# Side-chain changes in a minibinder against a Halomonas DUF3168 protein

The target was a DUF3168 domain-containing protein from Halomonas, and the sequence used may represent a single domain of it. The binder was a 65-residue minibinder. All structures and outcomes were computed rather than measured, so each statement about binding is a prediction from a modelled interface.

Target sequence: MITDFYYICSQSSELQALLNDSNNDIKIFPILAPQGTGYPYIKYQTISVTTYSLLAHDDVADQVRVQVDIFAKKYSDTTSIAKEIRKTFKDLAKVEFRFEDFDNTALVYRYSLEIQFIQDVDFT

Starting design: SFLDKFTPAELQTIIRTLERILRALIRMAKQAIKRGDEKAQDTLAKMMHEVNKLHPRARDVKAAQ

Structure prediction before any mutation:
Amino acid sequence: MITDFYYICSQSSELQALLNDSNNDIKIFPILAPQGTGYPYIKYQTISVTTYSLLAHDDVADQVRVQVDIFAKKYSDTTSIAKEIRKTFKDLAKVEFRFEDFDNTALVYRYSLEIQFIQDVDFT
Amino acid sequence: SFLDKFTPAELQTIIRTLERILRALIRMAKQAIKRGDEKAQDTLAKMMHEVNKLHPRARDVKAAQ
């Protein structure tokens, strides 16, 4: 499920309104953003996949942890996008705050979340 | 959409292929970061973005069938 974060976000008109570029492409990028990408934008990456054996060894589930970094020139833009991510994933995943900082060279805020998905594993 | 002309099995093949491509691009991006290759990083960022844009289109068309 390498693209589930992107796919889910791409279905949200509210996130599109906050993150679309002038071509109506949502500015959410795996690992790296293209040079010259305007703010705000998101980079994401998978941190880990952990497999659970619950109750019986046939009941297997994966926990997928995704780091989500929001970059913006205004702090309020980071918190608005983070709130919308929390709404989007409310019934789908656990969303935890990681950290926030400010890049004094680029003059941008970074707001970092971790999103934790649980998904059933097919045995076939 | 031209994707509407594909069968569910063909769409599943396209989806799996895009996922394999994205995994390979991610490995290459990590290597480019490690070696400090900024030109490769930018090229790979653009390629990964294009794959991410196409992947949900294929998933949505398949789900509608």

The site on the target comprised helical residues D4, Y6, Y7, S10 and Q11, strand residues I28, F29, P30 and Y44, and loop residues I2, D25, I26 and I31 through Q35. Binder helix 1 lay against target I2, I31 and L32, while helix 2 ran from target Q35 across to Y7. Every change below was made in the binder, and each variant was compared with the working design, the best one up to that point.

## K53->Y

The predicted effect of K53->Y was much weaker binding. K53, on helix 2, had rested against target D25 and formed a salt bridge with it. The variant could not be placed reliably on the target, so the cause was uncertain, although a rigid aromatic ring may have fitted poorly where a flexible chain had been.

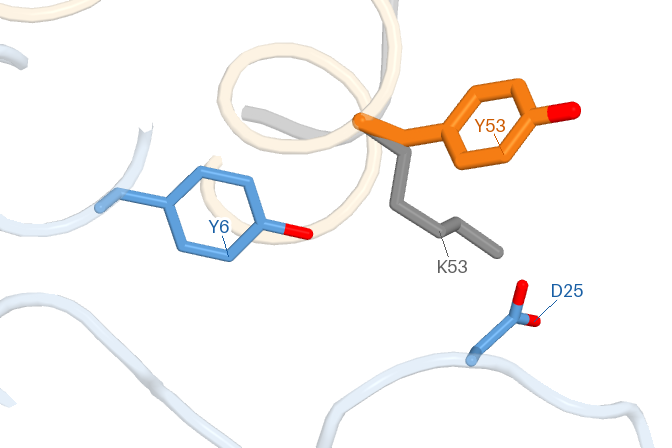
K53->Y laid onto the earlier pose near target Y6 and D25, with the old side chain in gray, the new one in orange and target residues in blue. In every panel, a dashed line is a polar contact in that particular model; the description keeps to bonds found in a majority of the models.

## D4->S/I26->L

Swapping in D4->S/I26->L gave a stronger predicted binder. Binder position 4, in a loop, had no persistent target contact in either form. On helix 1, L26 lay against target I31 as the isoleucine had, and binder K30 gained contact with I31. Leucine may have settled better on this hydrophobic surface, but neither change was tested alone. Both entered the working design.

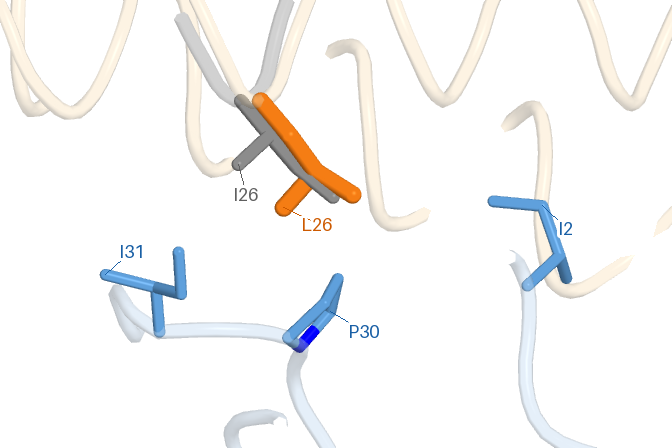
I26->L with target I2, P30 and I31.

## A45->M

In the A45->M variant, predicted binding was greatly diminished. A45, on helix 2, had nestled against target L32, A33 and P34, and with methionine no dependable binding arrangement emerged. The loop probably approached the helix too closely to admit a long side chain.

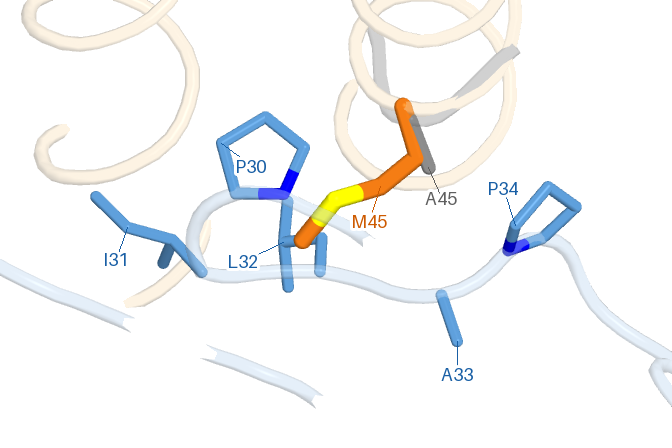
A45->M laid onto the earlier pose, with target P30 through P34.

## R16->K

R16->K was predicted to make binding neither stronger nor weaker. R16, on helix 1, had only grazed target D122, whereas lysine formed a salt bridge with it. An ion pair at the rim of the site may gain little over hydration of its separate charges. R16 was retained.

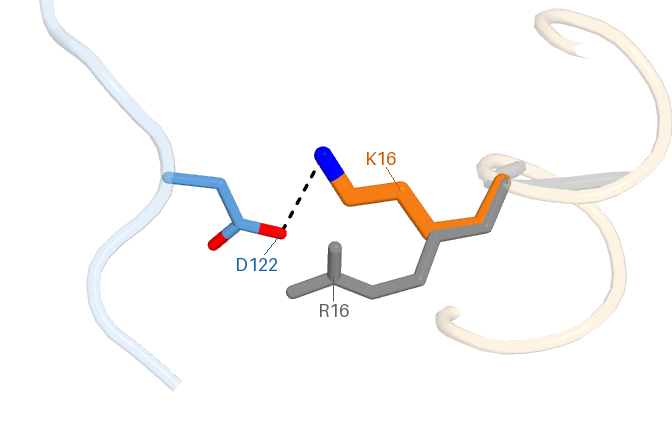
R16->K with target D122.

## K46->V

With K46->V swapped in, the binder was predicted to perform much like the working design. Both side chains at this helix 2 position touched target P34, suggesting that the proline needed only some aliphatic surface, with no particular charge. K46 stayed.

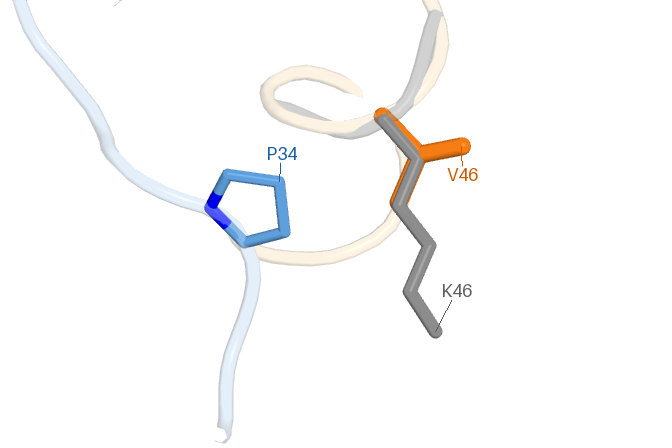
K46->V with target P34.

## A45->Y/H49->Y

For A45->Y/H49->Y, modelled binding fell sharply. Binder A45 had faced target L32 through P34, and H49, a turn along helix 2, had leaned on target F29. The variant had no trustworthy placement. Crowding at position 45 would agree with the methionine result, but the effect of H49->Y could not be separated.

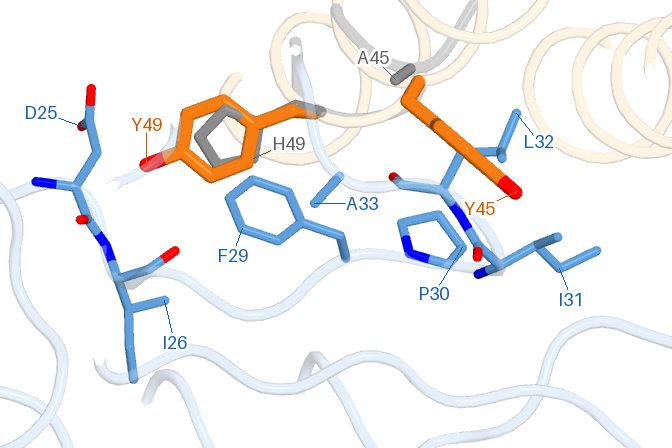
A45->Y/H49->Y laid onto the earlier pose, with target D25, I26 and F29 through A33.

## D60->N

The expected effect of D60->N was stronger binding. In the working design, D60 on helix 2 hydrogen-bonded to target Y7 and Q11, and asparagine kept both partners, so the contacts alone did not explain the gain. A neutral amide may have been cheaper to desolvate, or better tolerated near the acidic target D4. N60 was carried forward.

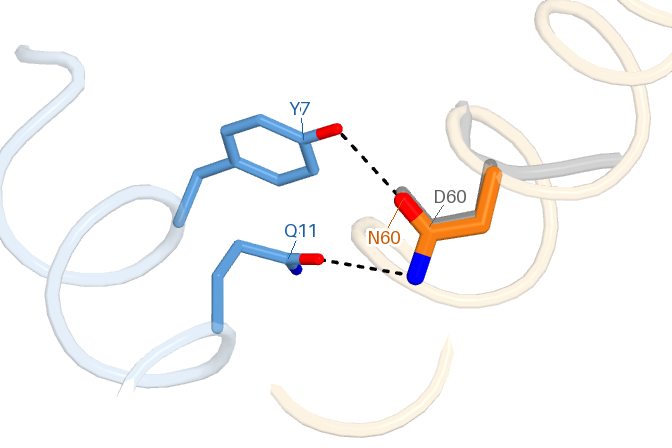
D60->N with target Y7 and Q11.

## N52->M

Introducing N52->M produced a weaker predicted binder. N52, on helix 2, had lain against target Y6 and hydrogen-bonded to target Y44. Methionine kept the Y6 contact and reached target P30 but lost the hydrogen bond. The added nonpolar contact apparently did not compensate for that polar pairing.

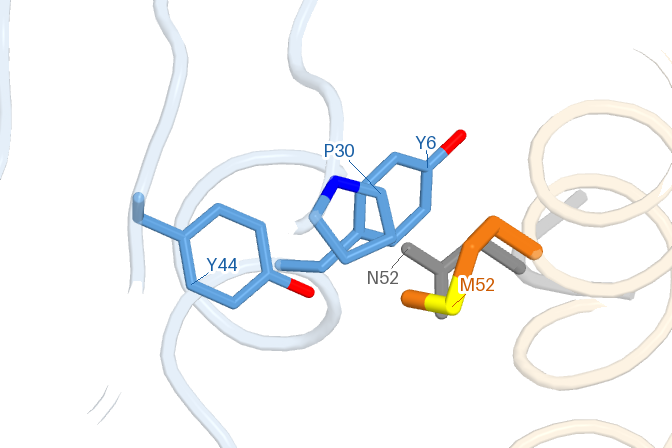
N52->M with target Y6, P30 and Y44.

## K53->M

In the K53->M variant, predicted binding was preserved. Methionine still lay against target D25, without the salt bridge. The charge therefore seemed dispensable, and the earlier loss with tyrosine more plausibly reflected bulk or rigidity. K53 was retained.

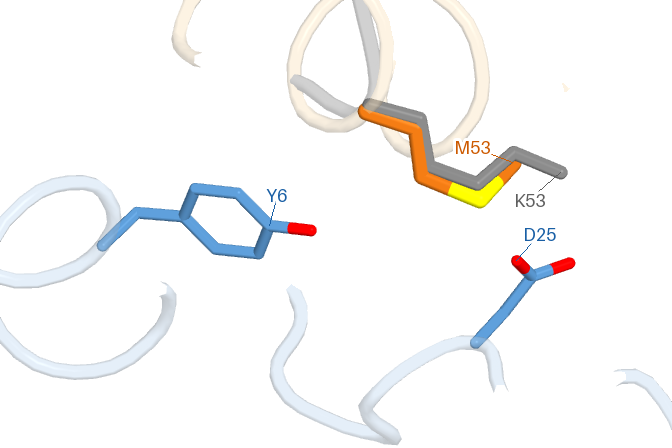
K53->M with target Y6 and D25.

## A29->L

A29->L was expected to weaken binding greatly. A29, on helix 1, had only brushed target L32, while leucine pressed against both I31 and L32. Elsewhere, binder A45 lost contact with target A33 and binder M48 with target L32. The larger side chain may have wedged helix 2 away from the loop.

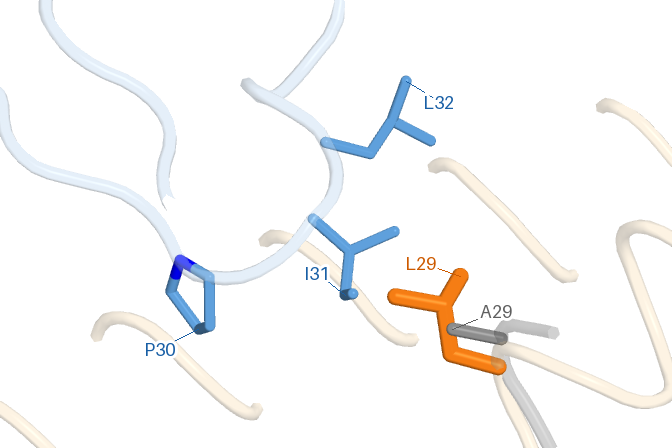
A29->L with target P30, I31 and L32.

## L22->V/R59->Q

Swapping in L22->V/R59->Q left a far weaker predicted binder. On helix 1, the shorter valine still touched target I2. On helix 2, glutamine kept the contact with target Y7 but lost the salt bridge from R59 to target D4. That loss was the visible difference, although looser packing at position 22 could also have contributed.

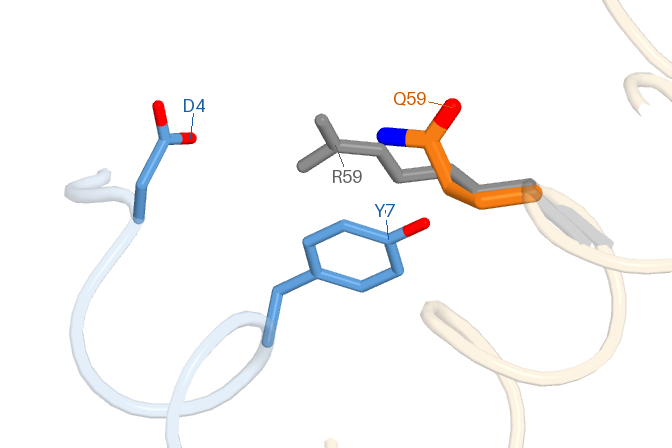
R59->Q with target D4 and Y7.

## K30->Y

For K30->Y, computed binding was essentially maintained. Lysine and tyrosine at this helix 1 position both rested on target I31, so the ring seemed to offer little beyond the lysine's aliphatic stem. K30 stayed.

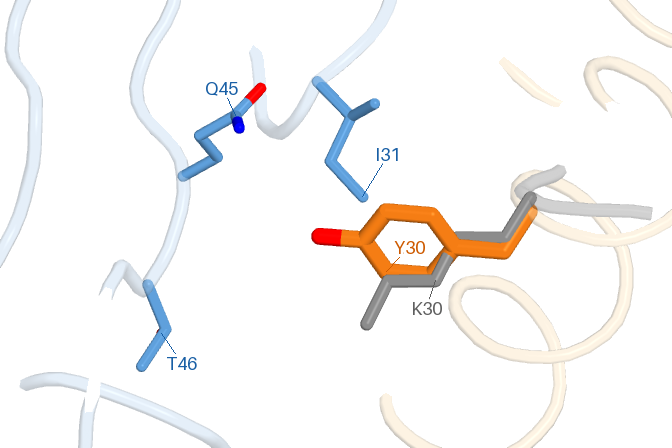
K30->Y with target I31, Q45 and T46.

## R23->K

The predicted effect of R23->K on binding was negligible. R23, on helix 1, had contacted target I2, and lysine contacted both M1 and I2. Extra contact with the target's terminus, which may be mobile, brought no evident benefit, and R23 was kept.

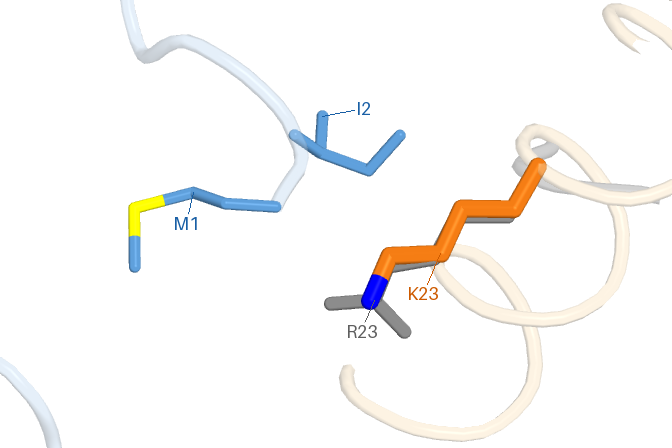
R23->K with target M1 and I2.

## S1->N

With S1->N in place, predicted binding matched that of the working design. Neither residue at the binder's N-terminal loop made lasting contact with the target, consistent with a position outside the interface. S1 remained.

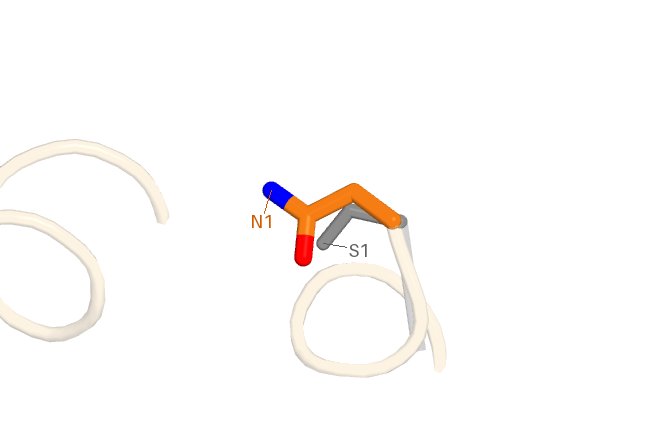
S1->N, with no target residue close enough to be drawn.

## N60->S

In the N60->S variant, modelled binding was diminished. N60 had hydrogen-bonded to target Y7 and Q11, whereas serine only skimmed them. Serine was probably too short. Taken with the aspartate result, this suggested that both reach and neutrality mattered here.

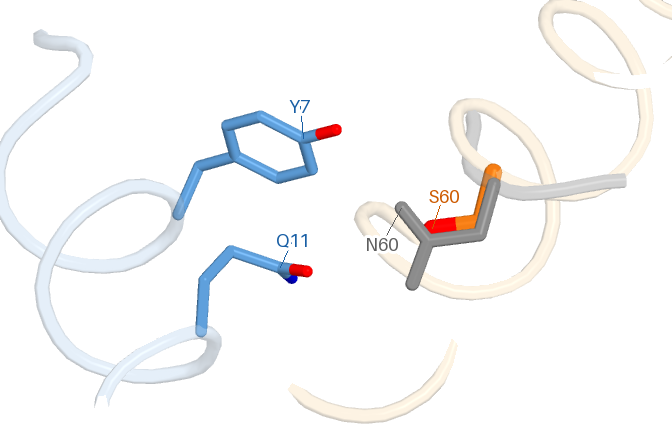
N60->S with target Y7 and Q11.

## R23->Y

R23->Y was expected to leave binding about the same. The contact of R23 with target I2 gave way to a glancing approach to M1 and I2. As with lysine, the exact contact at this position seemed to matter little, and R23 stayed.

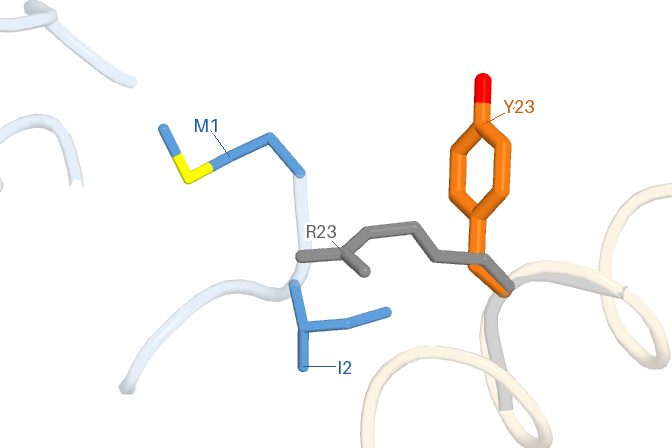
R23->Y with target M1 and I2.

## P56->A

Swapping in P56->A yielded a stronger predicted binder. P56, within helix 2, had touched target Y6, Y7 and S10, while alanine touched only Y7, so added contact was not the explanation. Proline lacks the backbone NH needed for helical hydrogen bonding, and its removal may have regularized the segment bearing binder R59 and N60. A56 was adopted.

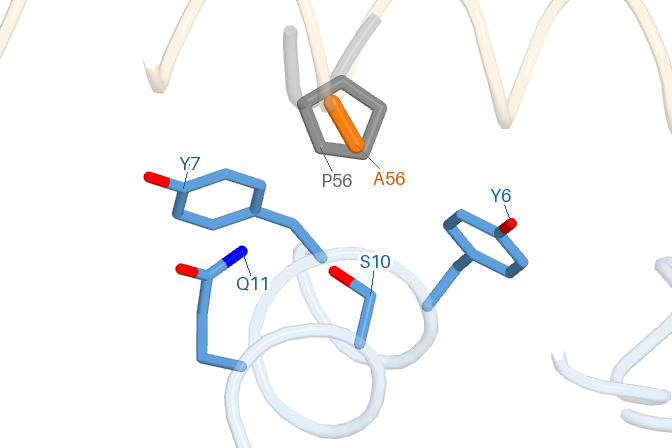
P56->A with target Y6, Y7, S10 and Q11.

## Final design

The best design overall carried D4->S/I26->L/P56->A/D60->N. It was predicted to bind far better than the starting design, and its interface was modelled with confidence.

Final sequence: SFLSKFTPAELQTIIRTLERILRALLRMAKQAIKRGDEKAQDTLAKMMHEVNKLHARARNVKAAQ

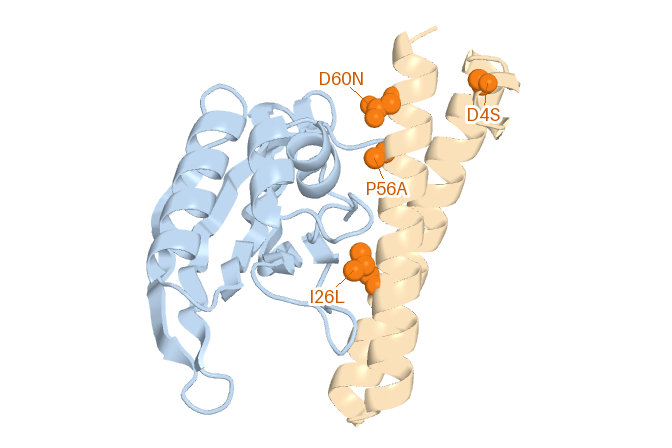
The final complex, with the target in pale blue, the binder in pale orange and side chains that differ from the start as orange spheres.

## What the target wanted from a binder

Along the target's P30 to P34 stretch, the predictions favored a close, largely nonpolar fit. Binder L26, I33 and M48 supplied hydrophobic surface, and alanine was preferred at positions 29 and 45, where every variant with a larger residue fared much worse. Binder Q41, D42 and H49 also lined this region, but none was changed alone.

Around target D4, Y7, Q11 and Y44, the predictions favored well-placed polar groups on helix 2: asparagine at binder position 52 for Y44, and asparagine at 60 for Y7 and Q11, with alanine rather than proline at 56. They also supported keeping R59 opposite target D4 and L22 against target I2, although those were only changed together.

Binder positions 1, 16, 23, 30 and 46 tolerated the changes tried, and position 53 accepted a long, flexible side chain with or without charge. The features the predictions disfavored were bulk against the target's I31 to P34 loop, tyrosine at 53, a proline interrupting helix 2, and side chains at 52 or 60 that gave up their hydrogen bonds.